Variants of a helical minibinder against an IS1595 family transposase

The target was an IS1595 family transposase from Atopobiaceae, or possibly one domain of it: MTSMSARMVAAADGGGGDLLSWVARHGDEASCEEGLMRLRFPGGWVCPRCGNRRCSPVAGRPRKRQCTRCRLQFSVTSGTPMQGSRLPLPKWFLAFRLVAGSKRGVSAAELARALGTSETTARYVVLRLRGAMSAGLGRLRPGLG

The starting binder was a 74-residue minibinder: MKTEKERRESAEKLGFLLALFIIMIKGKKDLDGQRKHAKALAREYAEKKGIEELYPYFSKGVDKAMDRIKKKLQ

A model of the two together, with the target as the first chain:
């Protein structure tokens, strides 16, 4: 259940632009996966093994896609800060918007409430986002540890 | 209702965030390519929303983020 993210996305957006909401539209996992595919493969996905341009989700395997011709499997989050995380993608996208969009930073408690997670999870998310971006990220407020 | 100044500032902020998001997803190894990619997405978005006059501000935000990241990599 990821419905709370729509309210937080609206609060963080500030108007005018829907660029990141385009990625996280409707706040569900499938929409976020499609957004990641579009960002990762701007000219369209091409299978590295056989050259096919179509892939499909793998039933029972979150975030996995497979080539419809040769069935090579890959993860939509591989190589990103979200790799290996069980946190739903809409929450990752919301966390990014809140952390990167705030010039004063977001406290661990504020982020945890927005994500519906523990503060420990919120701190983990910030560490992964900060590691992926070398500048421009908002910082969590004092007390982050 | 947003003023035109507020719309321009929002466009610049969103271009900045888009660039950072692309870096988060694709990494820091091809900043010139990522800059071009971010600008192409911003242009597509501006055209789709009928706000092409705001594209220069989206583009400025992208450049600002990419320049900051490039500076930090030195």
């Amino acid at each position: 259940m990821t419905s709370m993210s729509a309210r937080m996305v609206a609060a963080a957006d500030g108007g005018g632009g829907d660029l990141l909401s385009w990625v996280a539209r409707h706040g569900d996992e499938a929409s976020c996966e499609e957004g990641l595919m579009r960002l990762r493969f701007p000219g369209g996905w091409v299978c590295p093994r056989c050259g096919n341009r179509r892939c499909s989700p793998v039933a029972g395997r979150p975030r996995k896609r497979q080539c419809t011709r040769c069935r090579l499997q890959f993860s939509v989050t591989s190589g990103t800060p979200m790799q290996g995380s069980r946190l739903p993608l809409p929450k990752w996208f919301l966390a990014f918007r809140l952390v990167a969009g705030s010039k004063r930073g977001v406290s661990a408690a504020e982020l945890a409430r927005a994500l519906g997670t523990s503060e420990t999870t919120a701190r983990y998310v910030v560490l992964r986002l900060r590691g992926a971006m070398s500048a421009g990220l908002g910082r969590l407020r004092p007390g982050l540890g | 209702m947003k003023t035109e100044k507020e719309r321009r500032e929002s466009a610049e902020k969103l271009g900045f965030l888009l660039a950072l998001f692309i870096i988060m997803i694709k990494g820091k190894k091809d900043l010139d390519g990522q800059r071009k990619h971010a600008k192409a997405l911003a242009r597509e978005y501006a055209e789709k929303k009928g706000i092409e006059e705001l594209y220069p501000y989206f583009s400025k935000g992208v450049d600002k983020a990419m320049d900051r990241i490039k500076k930090k990599l030195q």

The site was a largely hydrophobic surface formed by target helices and neighbouring loops. The binder's first helix laid Leu17, Leu20, Phe21 and Met24 around target Phe96, while its Ile25 reached target Leu36, Arg40 and Thr80. On the second helix, Tyr45 lay against target Gly17, Asp18 and Leu19, and Glu44 formed a salt bridge with target Arg38. The third helix met target Ala135 and Gly136. All structures and all shifts in binding were computed predictions, with no measurement to confirm them.

Round 1 changed binder lysine 2 to threonine and tyrosine 45 to methionine, and the variant ranked worse than the start. Lys2, in a loop, had only grazed target Gly14, whereas Tyr45 had covered target Gly17 through Leu19. Loss of the aromatic ring seemed the likelier cause, but the mutations were not separated, and the variant could not be placed reliably on the target.

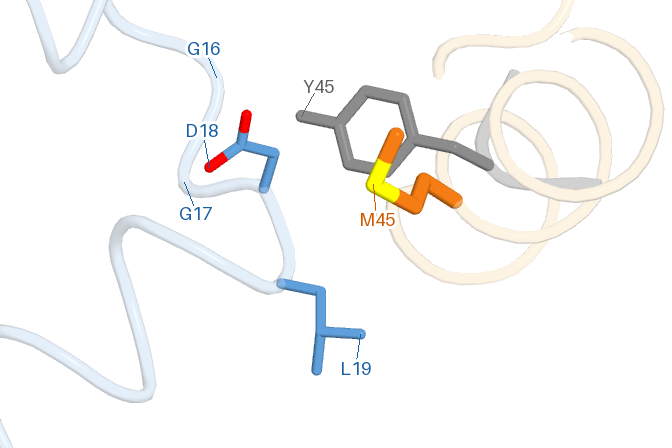
Tyrosine 45 to methionine near target Gly17, Asp18 and Leu19, with the old side chain gray, the new one orange and target residues blue. In every panel, a dashed line is a polar contact in that particular model; the description keeps to bonds found in a majority of the models.

In round 2, lysine 28 to phenylalanine left the ranking about the same. The loop lysine had skimmed target Gly131, Ala132 and Ser134. The ring settled against target Ala135, but binder Lys72 lost its contact with that residue, so gain and loss may have cancelled.

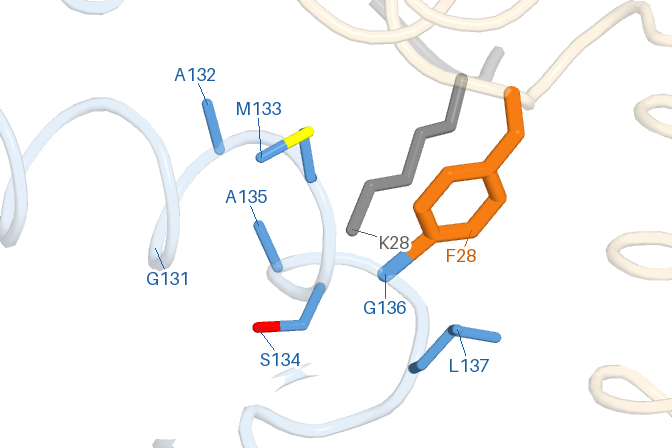
Lysine 28 to phenylalanine beside target Gly131 through Leu137.

Round 3 mutated isoleucine 23 to phenylalanine, which ranked far better and became the running best. On the first helix, Ile23 had scarcely reached target Ala132, whereas Phe23 rested on target Gly136. Glycine leaves the backbone of a helix exposed, and a flat ring probably covered that surface better than a shorter, branched side chain. Binder Lys72 also shifted from target Ala135 to Leu137.

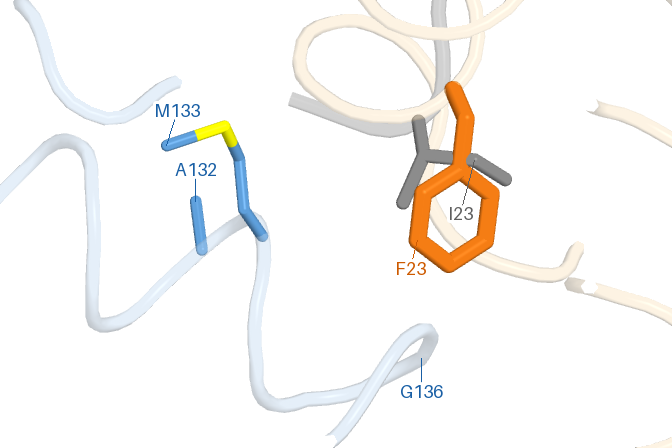
Isoleucine 23 to phenylalanine with target Ala132, Met133 and Gly136.

Arginine 68 to tyrosine, in round 4, ranked worse than the running best. Both side chains made only marginal contact, arginine with target Arg141 and Leu144, tyrosine with target Arg139. Binder Phe23 and Leu73 gained contact with target Leu137, but binder Leu20 lost target Met133 and Leu137, and binder Ile25 lost target Thr80. The cost may therefore have come from looser seating of the first helix.

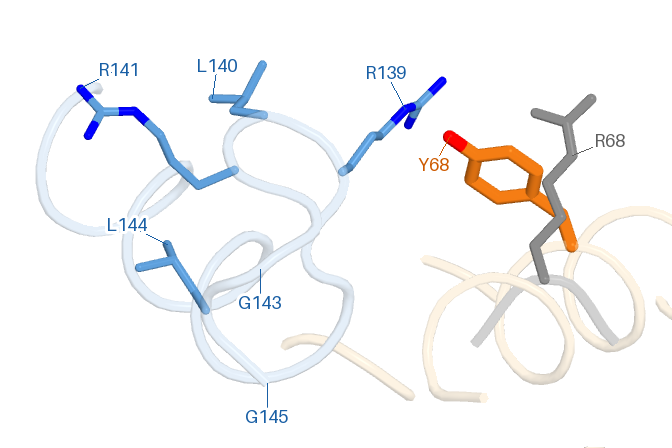
Arginine 68 to tyrosine near target Arg139, Arg141 and Leu144.

Round 5 changed lysine 48 to aspartate, ranked about level and was not kept. The second-helix lysine had brushed target Trp22, and aspartate formed a hydrogen bond with it. A carboxylate suits the indole NH, but a bond made in competition with water may bring little net gain.

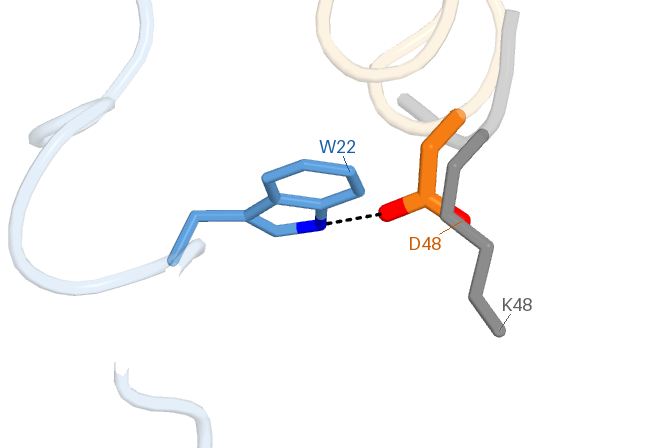
Lysine 48 to aspartate beside target Trp22.

With leucine 18 to histidine in round 6, the design ranked far worse. Leu18 had packed against target Leu19. Histidine touched both Leu19 and Leu20 of the target, but the binder shifted: its Lys13 lost packing and a hydrogen bond to the backbone of target Gly101, and its Glu44 left target Trp22. A polar ring was probably a poor match for this patch of leucines.

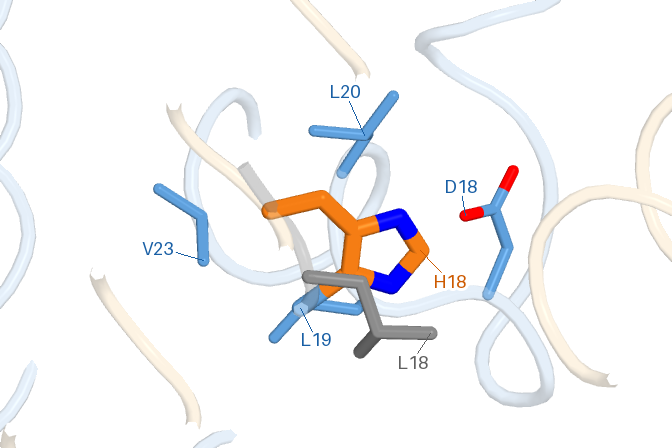
Leucine 18 to histidine with target Leu19, Leu20 and Val23.

Round 7 combined leucine 14 to phenylalanine with lysine 26 to tyrosine, and the pair ranked worse. Leu14 had contacted target Leu19, and phenylalanine spread onto target Gly15, Asp18 and Trp22 as well. Tyr26 lay against target Arg40 without the hydrogen bond that lysine had made to its backbone. Elsewhere, binder Ser10 and Leu41 gained contacts, while Lys2 and Lys13 lost hydrogen bonds to the target backbone. The lost bonds may have outweighed the added packing, though neither mutation could be blamed alone.

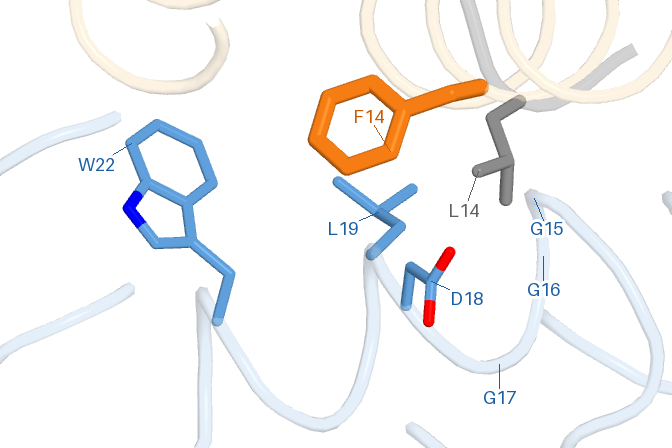
Leucine 14 to phenylalanine near target Gly15, Asp18, Leu19 and Trp22.

In round 8, lysine 72 to alanine ranked worse. The third-helix lysine had stretched along target Gly136, Leu137 and Gly138, while alanine reached only Gly136. This suggested that the long lysine chain supplied useful packing, although binder Lys2 also lost its hydrogen bond to the backbone of target Gly14.

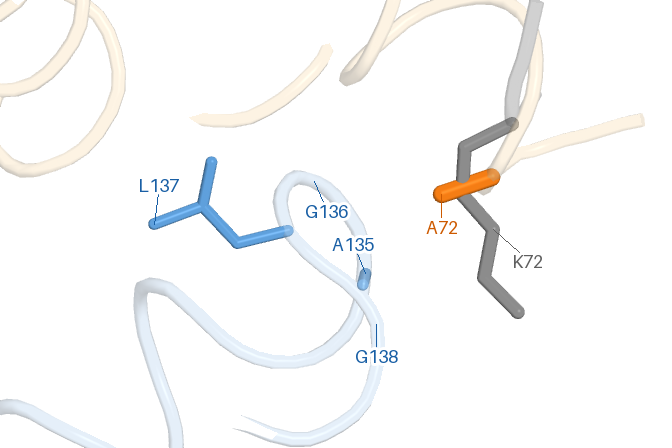
Lysine 72 to alanine beside target Gly136, Leu137 and Gly138.

Methionine 24 to valine ranked better in round 9 and joined Phe23 in the running best. Methionine had extended to target Pro81, Phe96 and Leu129. Valine kept Pro81 and met target Ala132 and Met133 instead, while binder Lys72 lost contact with target Leu137. A compact hydrophobic side chain may have fitted more easily against this target helix than a long, flexible one.

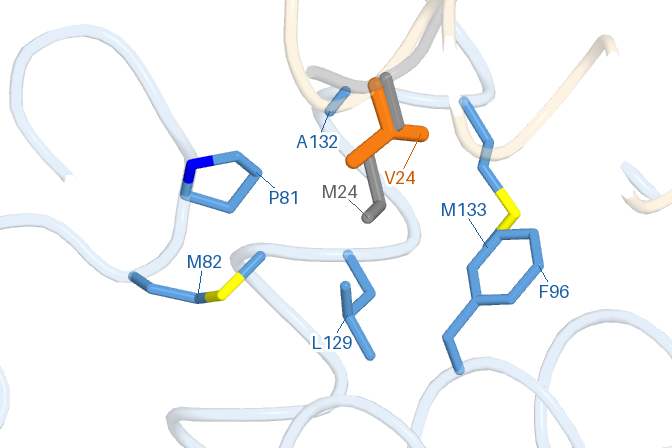
Methionine 24 to valine among target Pro81, Phe96, Leu129, Ala132 and Met133.

Round 10 paired leucine 14 to glutamate with lysine 48 to aspartate; the variant ranked better, and both mutations were carried forward. Leu14 had made only light contact with target Leu19. Glutamate hydrogen-bonded to that residue's backbone and packed against target Asp18, despite their like charges. At position 48, a hydrogen bond to target Trp22 replaced packing, and binder Lys2 lost its bond to target Gly14. Asp48 alone had been neutral on an earlier design, which hinted at a role for Glu14, but Glu14 was never tested alone.

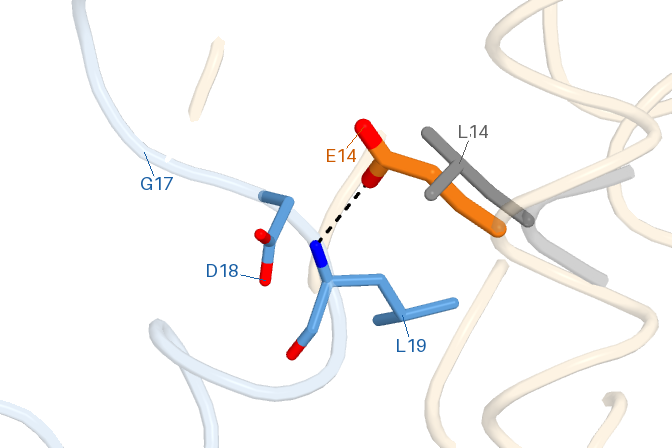
Leucine 14 to glutamate with target Gly17, Asp18 and Leu19.

Round 11 took aspartate 48 to valine and ranked worse. Valine could not hydrogen-bond to target Trp22 and hardly touched it, and binder Glu14 no longer held its charge near target Asp18. Since lysine had earlier matched aspartate without that bond, the penalty may also have reflected placing a nonpolar, beta-branched residue at this helical position.

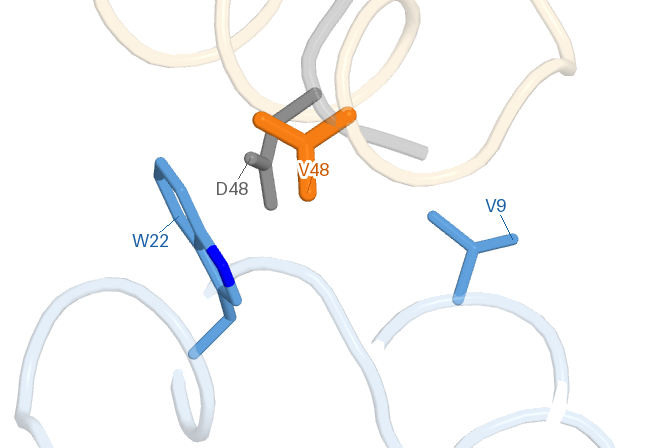
Aspartate 48 to valine near target Val9 and Trp22.

Lysine 64 to tyrosine made no appreciable difference to the ranking in round 12. Neither side chain held a steady contact with the target, consistent with this third-helix position lying outside the interface.

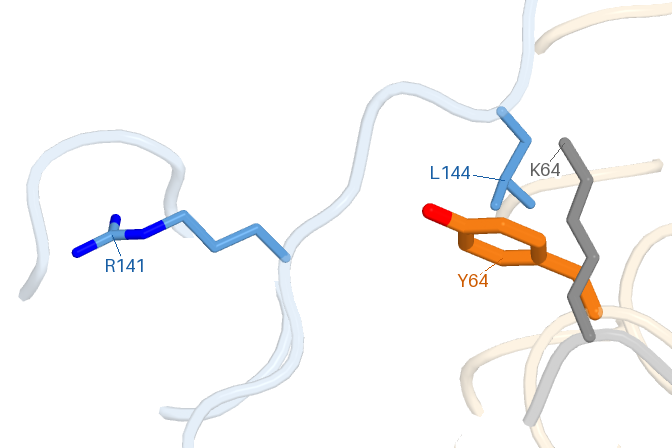
Lysine 64 to tyrosine with target Arg141 and Leu144.

In round 13, glutamate 14 to serine ranked about the same, so glutamate stayed. Serine gave up the contacts with target Asp18 and Leu19, along with the close approach of like charges, and packed and hydrogen-bonded at the backbone of target Gly16. Binder Lys72 regained target Leu137. The two polar residues appeared to offer comparable ways of engaging this stretch of backbone.

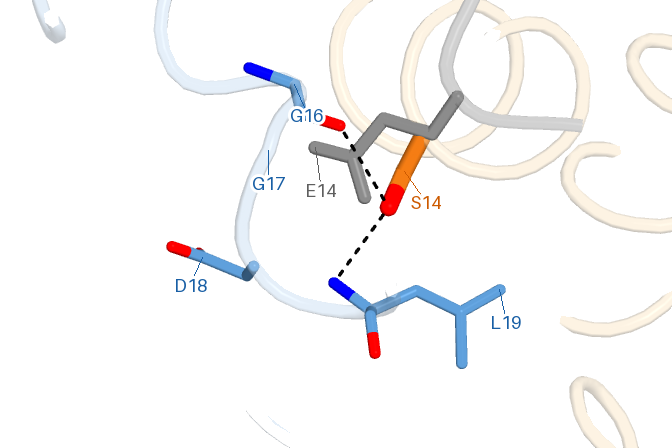
Glutamate 14 to serine beside target Gly16 through Leu19.

Round 14 changed arginine 68 to lysine and ranked level with the running best. By this stage Arg68 rested against target Leu137, and lysine did likewise. Unlike tyrosine, it preserved a flexible, positively charged chain, which may explain why it was tolerated.

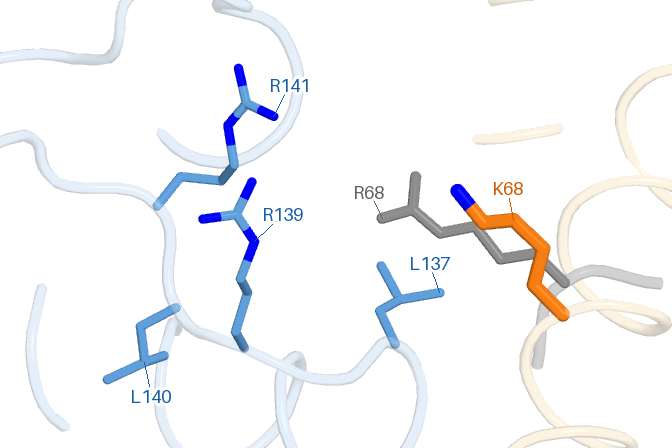
Arginine 68 to lysine near target Leu137, Arg139 and Arg141.

Lysine 64 to glutamate, in round 15, left the ranking essentially unchanged. Although target Arg141 lay in the vicinity, reversing the charge produced no salt bridge, and the position remained without a lasting contact.

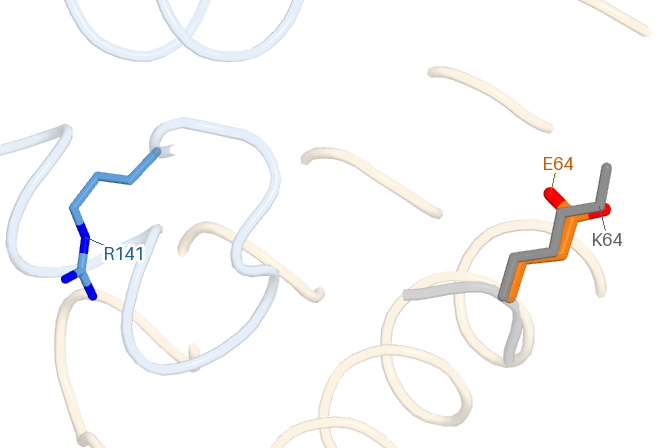
Lysine 64 to glutamate with target Arg141.

Round 16 mutated methionine 66 to leucine, and the design ranked about the same. Neither residue engaged the target consistently. Binder Lys72 picked up target Gly138, with no evident benefit.

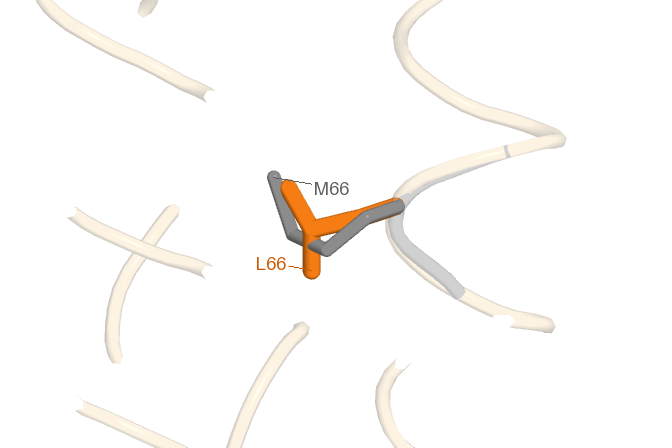
Methionine 66 to leucine, with no target residue near enough to be drawn.

In round 17, leucine 73 to alanine ranked on a par with the running best. Leucine had only grazed target Ala135, so little seemed to be lost when alanine fell out of reach. Here too, binder Lys72 gained contact with target Gly138.

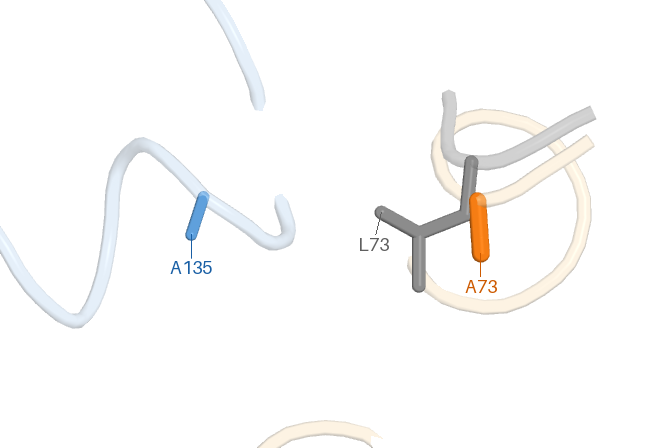
Leucine 73 to alanine beside target Ala135.

Isoleucine 25 to valine had no clear effect on the ranking in round 18. The shorter side chain kept target Arg40 and Thr80 but lost Leu36 and Leu39. Those two contacts appeared dispensable, perhaps because binder Phe21 also lay against both leucines.

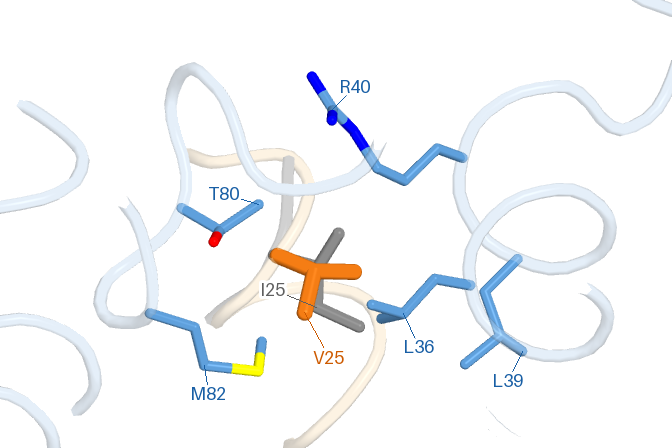
Isoleucine 25 to valine among target Leu36, Leu39, Arg40 and Thr80.

Round 19 combined isoleucine 69 to threonine with lysine 72 to isoleucine, ranked about the same and was not kept. Both original residues had rested on target Gly136. Thr69 made no steady contact, Ile72 packed against target Leu137, and the charge of binder Glu14 was no longer close to target Asp18. These changes may have offset one another.

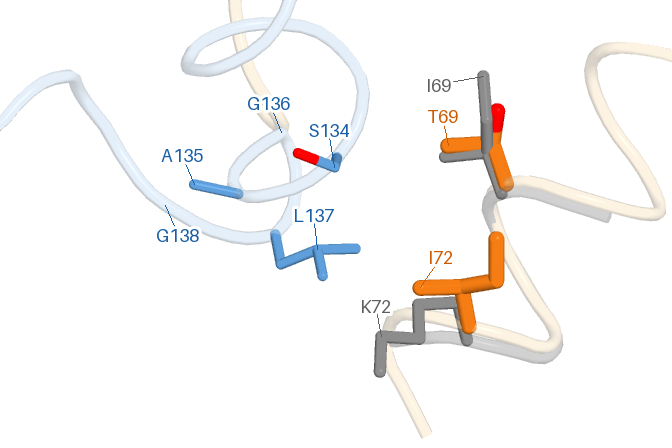
Isoleucine 69 to threonine and lysine 72 to isoleucine along target Ser134 through Gly138.

The best design overall came from round 10 and carried Glu14, Phe23, Val24 and Asp48. It ranked far better than the start, and its interface was predicted with confidence. Its sequence was: MKTEKERRESAEKEGFLLALFIFVIKGKKDLDGQRKHAKALAREYAEDKGIEELYPYFSKGVDKAMDRIKKKLQ

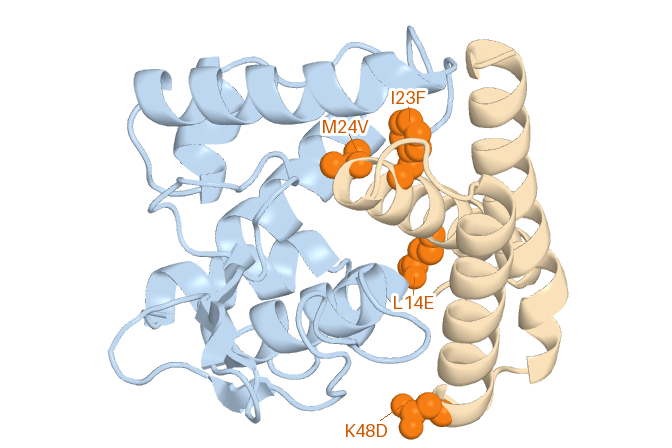
The final complex, with the target pale blue, the binder pale orange and the side chains that differ from the start as orange spheres.

Taken together, the predictions favored a hydrophobic first helix, with binder Leu17, Leu20 and Phe21 around target Phe96, although those three were never varied. On that helix they favored leucine at 18 against target Leu19, an aromatic ring at 23 over target Gly136, compact valine at 24, and either isoleucine or valine at 25. At the edges, the preferred binder had glutamate or serine at 14 to bond with the target backbone, Asp48 beside target Trp22, arginine or lysine at 68, and a side chain longer than alanine at 72. It also retained Lys26 and Tyr45, which were replaced only in paired mutations that ranked worse. Binder positions 64, 66 and 73 tolerated the substitutions tried. The predictions argued most strongly against histidine at 18, and also against valine at 48, tyrosine at 68, alanine at 72, and aromatic rings at 14 and 26 together.